# Side-chain swaps in an antibody against an HU family protein

A lone tryptophan marked the site this antibody Fv was modelled against, on an HU family DNA-binding protein from Balneolaceae.

Target sequence: MNTDDLVDRLTENWDLSREECREMLDTIVQNMCDNLAQGNDFTIPELGTFGTHTREKHKSYNPHYEKYLMLPPKRVVDFDAAKNLEDYLKYLGIEDES

Starting design: VH: QVQLVQSGAEVKKPGSSVKVSCKASGGTLAFSRISWVRQAPGQGLEWMGWIILMLGKTNYAQKFQGRVIITADESSNTAYMELNSLKSEDTAVYYCAKITVTPEEEGGKRRRRYGMIWGQGTMVTVSS VL: DIVLTQTPLSLPVSLGDQASISCRSSQSVVDSDGKTSLHWYLQKPGQSPKLLIYKVSNRASGVPDRFSGSGSGTDFTLKISRVEAEDLGVYFCSQTGDNRIWTFGAGTKLELK

The two are predicted to dock like this:
């Protein structure tokens, strides 16, 4: 499923033009990114919660310099699935979990 | 199957306010556009407005602009319609509704078809 | 605002008859995607409305094929090829144009002679 397919689904579900649905999708994505950048969580009911945590500065080997360097801290995105999504997936057949 | 269940009937005095709830079961409303429509006794259907829950984006019919407030509480999976400064003319059944899209098989092929679900309606009576 | 005019306002029929209901819009209901946002609903006594036809001619989920919609421009028609008892009630047309203003016709009551 790509962005055009998602926009098509939104026009069906919202009964709005493609242009309006695209603009609203862009707004949702921007708000999500902005909240994460501020260290706020973003929760989508029945799907889960997106959040961030800070990975602390640490040493890592740099092959270019052939020595360990201190890497700066960075904010990392994480996702915590909603209970009902976990339950839904738990009861599906588990033959190909790729 | 998503179902919309509305709050119970209300009797109100002129000048007061009413707030009708519309709660979904069987699926999230977060991605939905919920529309509010009313029907006075013996009359046709009249659109009041809609909300897209995850955006908090609303659109109101001009007739109700300034008197209607449509809101949502995503944590309780509920939309609300509040109508202020009630008049006897606001006596009506109030409905919430949303579009559904269901897979259907036609000629051995799957396709997507629209449906619509409506709440059961909430009678609001405005009388002295 | 767009005005939808339905004719007739009352349509007496016998079971098994073909029925035809007209909806005329005061202006074009074509959206910016070139889709025509003209829909049909049935409301039975004491019940919520039910979507029958969306975007002129598409049957909604679970709607029997005896219902059909047609039209273009400002003139639209709902047809029932063989009226059954479950089809009795009030039929509304509606539109949702680019401004997302949802308007309804006044209704056509389909009733037994």

Every structure and binding outcome here was computed, and none was measured. Numbering is sequential along each chain, and antibody residues are labelled heavy or light.

In the starting model, heavy F31, R33 and I52 gathered around that tryptophan, target W14. CDR-H2 covered the target's hydrophobic M24 and I28, while CDR-H3 met its acidic E12 and D15.

## Heavy I52F and light V29A

Heavy I52F with light V29A performed about like the starting design in silico. In CDR-H2, isoleucine had rested on target W14 and M24, whereas phenylalanine lay against L16, E20 and M24 in a shifted pose. Heavy R33 gained a salt bridge to target E20, perhaps offsetting lost CDR-H1 contacts with target W14, P45 and E46. Light position 29 made no lasting contact either way.

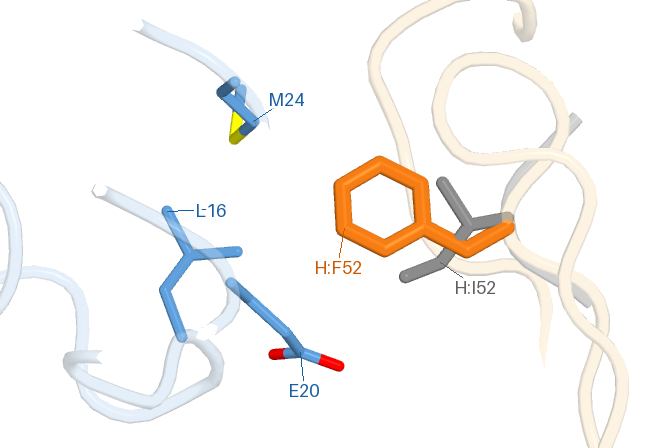
Heavy I52F with target L16, E20 and M24, the old binder laid onto the new pose (old side chain gray, new orange, target blue). Here and below, any dashes link polar atoms that lie close in one sampled model; only those that persist from model to model count as bonds in the text.

## Heavy F31V and light K55H

Pairing heavy F31V with light K55H underperformed in silico. The CDR-H1 phenylalanine had leaned on target I44 and made a backbone hydrogen bond to W14, while the CDR-L2 lysine only grazed target D15. The variant could not be placed reliably, so lost aromatic packing was only a possible cause.

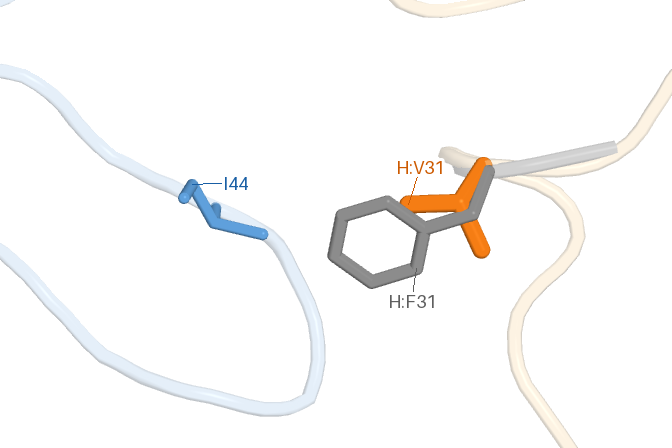
Heavy F31V with target I44.

## Heavy F31N and light R100D

Heavy F31N plus light R100D came out about level in silico. The pose was different, with the asparagine against target W14. In CDR-L3, arginine had touched target L16 and formed a salt bridge with E20, but aspartate found no steady partner. The rearrangement may have compensated, and the start remained the working design.

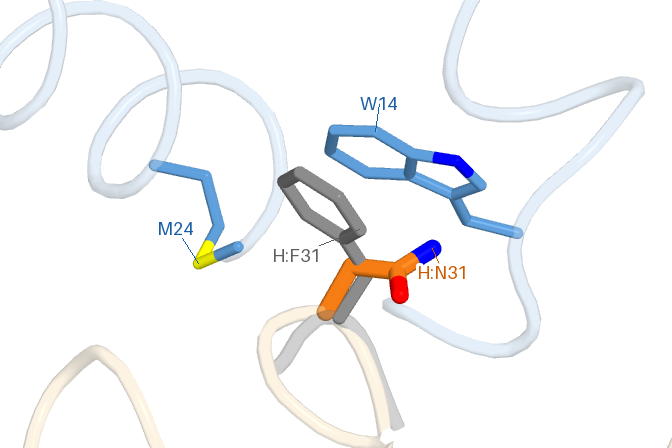
Heavy F31N with target W14 and M24, the old binder laid onto the new pose.

## Heavy S32T and light T96S

The variant carrying heavy S32T and light T96S underperformed by a wide margin in silico. Heavy S32 had only brushed target W14, and light T96, in CDR-L3, had hydrogen-bonded to target D15. Both swaps preserved a hydroxyl, and no trustworthy pose emerged to explain the loss.

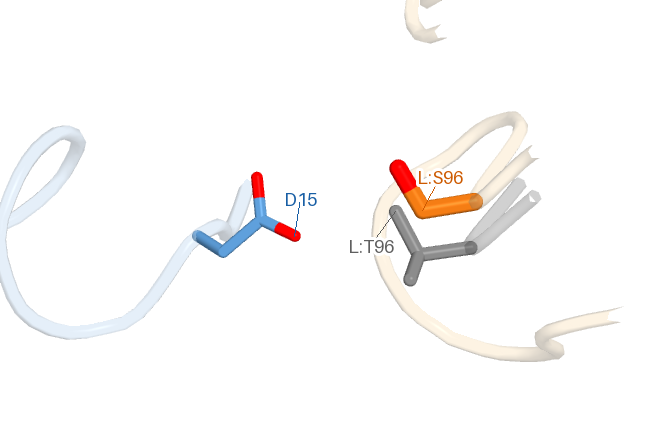
Light T96S with target D15.

## Light D98G

Light D98G outperformed the start in silico and became the working design. The CDR-L3 aspartate had sat just within reach of target E20, while glycine made no steady contact. Removing a negative charge beside an acidic surface plausibly helped, even though heavy R33 lost its salt bridge to target D15.

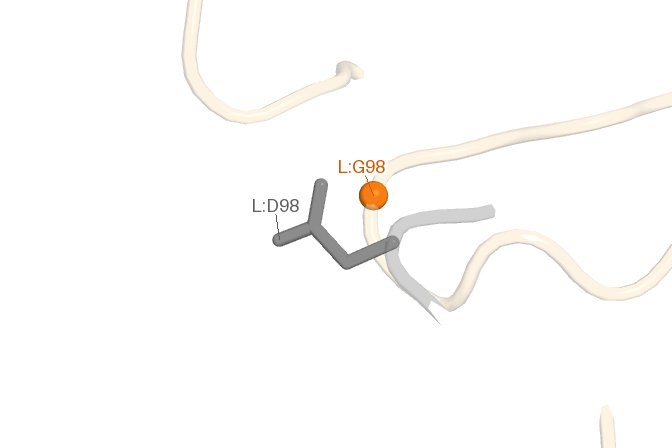
Light D98G, with no target residue close enough to draw.

## Heavy I99V

Heavy I99V made little difference in silico. This CDR-H3 isoleucine had pressed against target D15, and the shorter valine merely skimmed E12, N13 and D15. Heavy Y114 traded packing on target E12 for a hydrogen bond to D15, possibly evening things out.

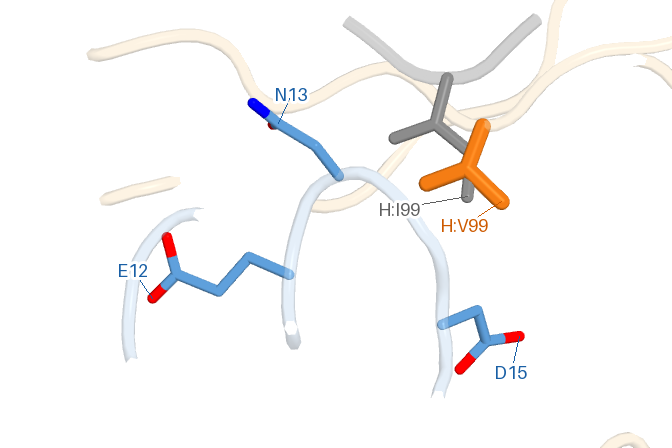
Heavy I99V with target E12, N13 and D15.

## Heavy Y114M and light N99E

Together, heavy Y114M and light N99E outperformed the working design in silico, and both were carried forward. The CDR-H3 tyrosine had lain against target E12 and hydrogen-bonded to its backbone. Methionine settled on target D15 instead, and heavy I99 gained contact with target N13. Light position 99 had no steady contact before or after. A flexible side chain may have fitted better here, but neither swap was tested alone.

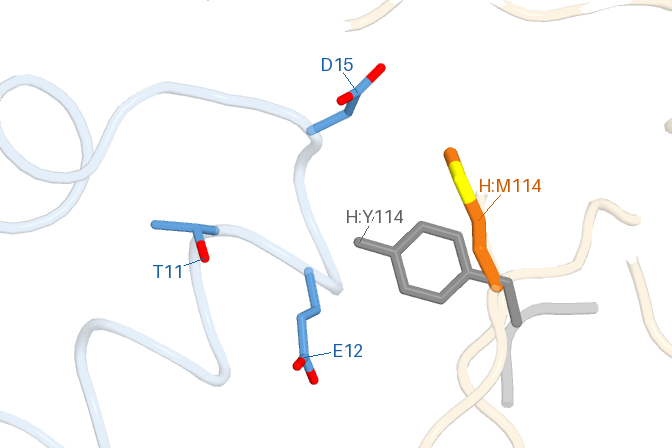
Heavy Y114M with target T11, E12 and D15.

## Light G98Y

Light G98Y roughly matched the working design in silico. Glycine now lay at the fringe of target S17 and E20, and tyrosine engaged neither. Heavy R112 lost packing against target E12, and heavy M114 and light S37 lost contacts with target D15, at no evident cost.

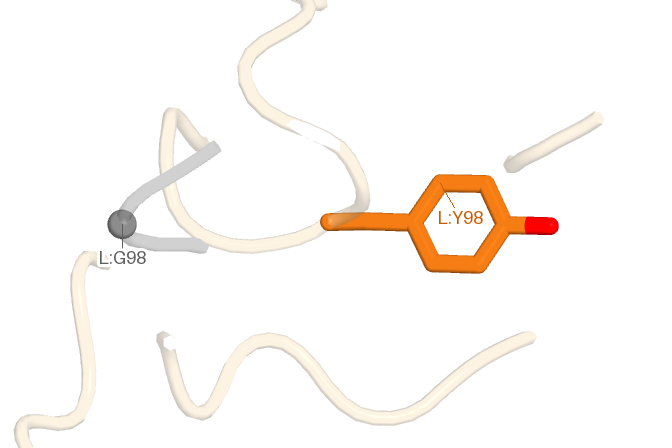
Light G98Y, the old binder laid onto the new pose, with no target residue close enough to draw.

## Light S32N

With light S32N, performance in silico was essentially unchanged. The CDR-L1 serine had grazed target S17 and E19, and asparagine grazed only E19, suggesting a peripheral position. Heavy M114 again came away from target D15.

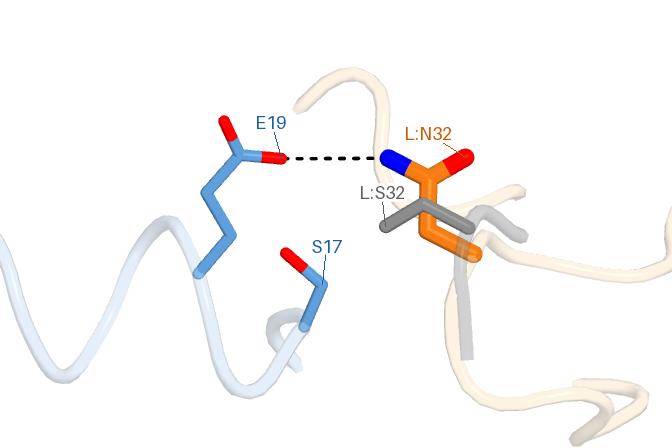
Light S32N with target S17 and E19.

## Heavy I52F and M54Y

Combining heavy I52F and M54Y underperformed badly in silico. These CDR-H2 residues had covered target W14, M24 and I28, and the variant had no reliable pose. Two rings may have overcrowded the patch. Since heavy I52F had been tolerated in an earlier background, suspicion fell on the tyrosine or the combination.

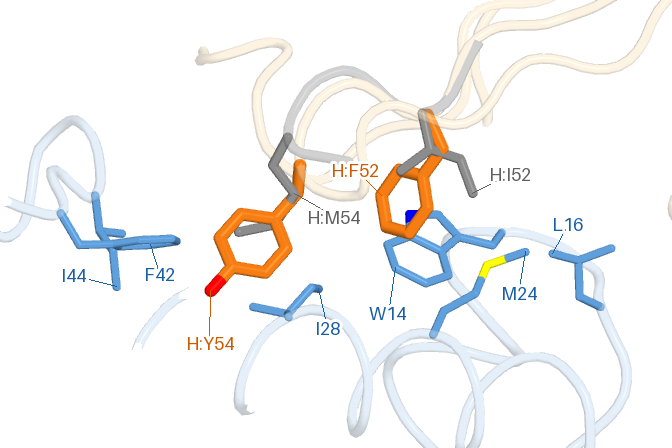
Heavy M54Y and I52F, laid onto the earlier design's pose, with target W14, L16, M24, I28, F42 and I44.

## Light G98P

Light G98P kept pace with the working design in silico. Proline gave up glycine's faint contacts with target S17 and E20. Tolerance of so rigid a residue suggested that glycine's flexibility was not essential.

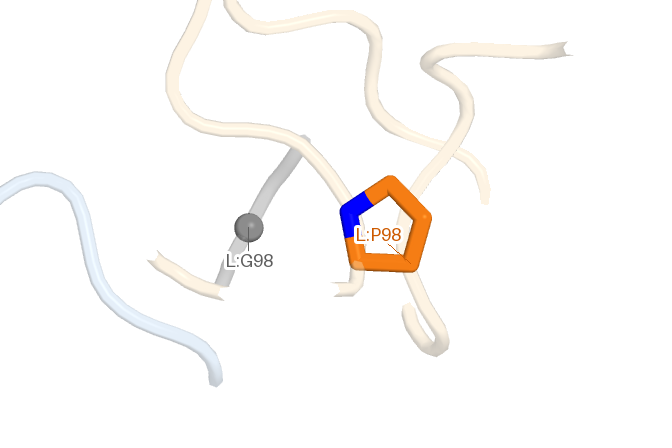
Light G98P, the old binder laid onto the new pose, with no target residue close enough to draw.

## Heavy G27N and light K55H

Heavy G27N with light K55H was about even in silico. Heavy position 27, in CDR-H1, had no steady contact either way. The histidine turned lysine's glancing contact with target D15 into a hydrogen bond, without net gain. Its tolerance here hinted that heavy F31V had caused the earlier loss, though the backgrounds differed.

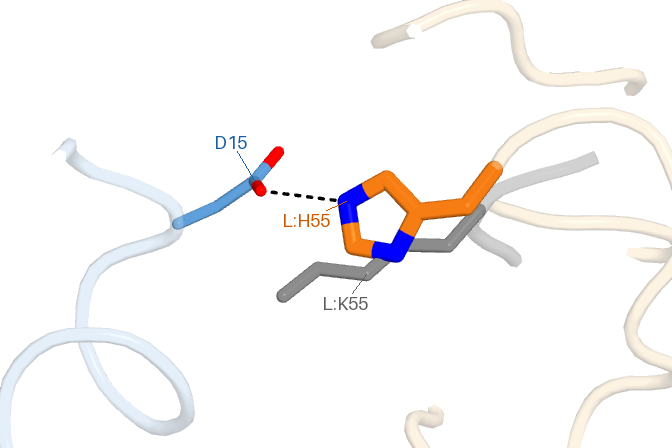
Light K55H with target D15.

## Light G98S

Light G98S neither outperformed nor underperformed in silico. Serine made no lasting contact where glycine had brushed target S17 and E20. With glycine, tyrosine, proline and serine all comparable, the earlier gain most likely came from removing aspartate.

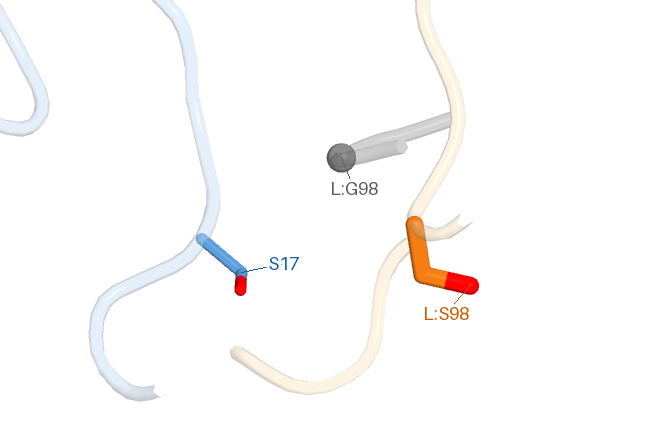
Light G98S with target S17.

## Light T96A and E99N

Light T96A and the reversion light E99N left performance in silico about where it was. Threonine by now only skimmed target D15, as did alanine, so its hydroxyl seemed dispensable in this background. Light position 99 still lacked a partner, and heavy M114 lost contact with target D15. The result hinted, without proof, that light E99 had added little.

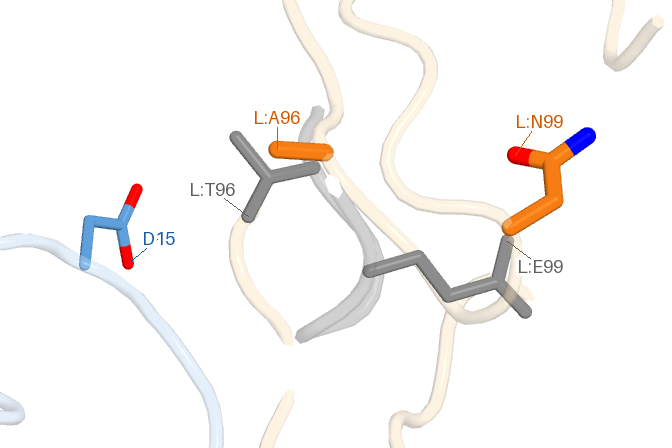
Light E99N and T96A with target D15, the old binder laid onto the new pose.

## Heavy S32D and R112M

Heavy S32D with heavy R112M underperformed the working design in silico. The CDR-H3 arginine had packed against target R9 and E12, forming a salt bridge with E12 despite R9's like charge. Methionine scarcely reached either, and heavy M114 lost contact with target D15. The missing bridge was a plausible cause, but heavy position 32, still just touching target W14, had now changed in two losing variants.

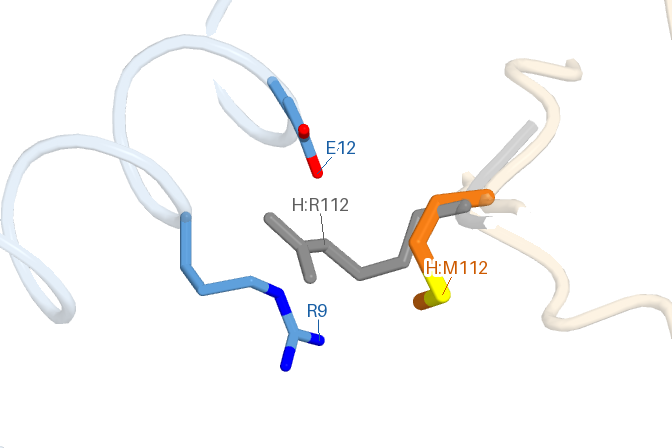
Heavy R112M with target R9 and E12.

## Heavy L55A

The single swap heavy L55A outperformed the working design in silico and was kept. In CDR-H2, leucine had spanned target M24, T27 and I28. Alanine retained the last two, and both it and heavy M54 gained backbone hydrogen bonds to target N31. Heavy F31 reached target I28, and heavy T28 bonded to the backbone of target P45, although heavy A30 left P45 and heavy M114 left target D15. The smaller side chain probably let the loop settle closer to the helix.

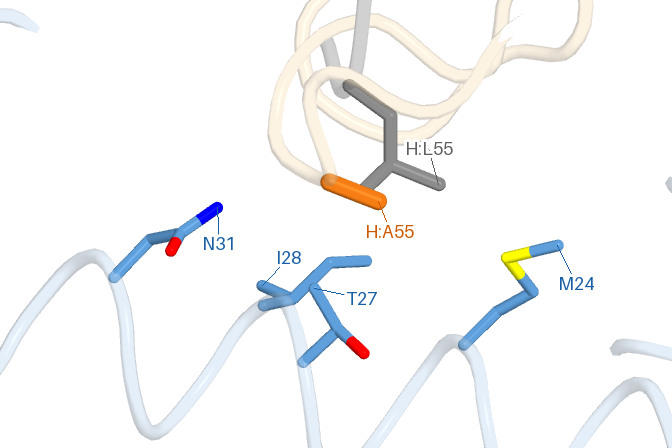
Heavy L55A with target M24, T27, I28 and N31.

## Heavy L55A and Y114M with light D98G and N99E

The best design carried these four swaps and far outperformed the start in silico, though its predicted interface was only moderately confident.

Final design: VH: QVQLVQSGAEVKKPGSSVKVSCKASGGTLAFSRISWVRQAPGQGLEWMGWIILMAGKTNYAQKFQGRVIITADESSNTAYMELNSLKSEDTAVYYCAKITVTPEEEGGKRRRRMGMIWGQGTMVTVSS VL: DIVLTQTPLSLPVSLGDQASISCRSSQSVVDSDGKTSLHWYLQKPGQSPKLLIYKVSNRASGVPDRFSGSGSGTDFTLKISRVEAEDLGVYFCSQTGGERIWTFGAGTKLELK

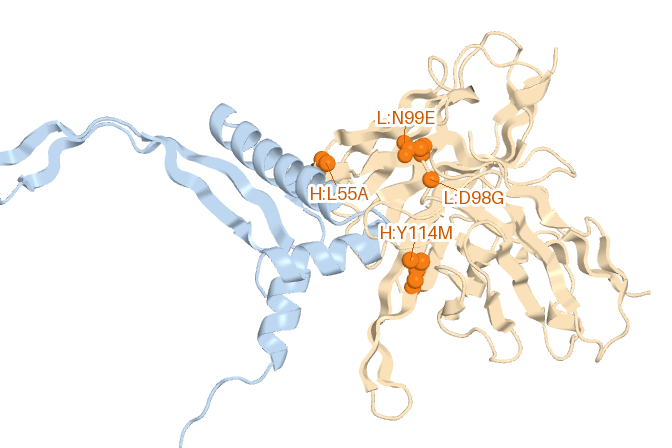
The final complex, with the target pale blue, the binder pale orange and side chains that differ from the start as orange spheres.

The predictions favored hydrophobic cover of modest bulk over target W14, M24 and I28: heavy F31, I52 and M54, with a small residue at heavy position 55 allowing backbone bonds to target N31. Heavy R33 held the backbone of target W14. For the acidic stretch, the favored design offered complementary partners, with heavy R112 pairing with target E12 and light S37, H39 and T96 hydrogen-bonding to target D15.

The predictions disfavored aspartate at light position 98, near target E20, where every uncharged residue tried served about equally. Less certainly, because these swaps came in pairs, they argued against aromatic rings at both heavy 52 and 54, valine at heavy 31, replacing heavy S32, and giving up the positive charge at heavy 112.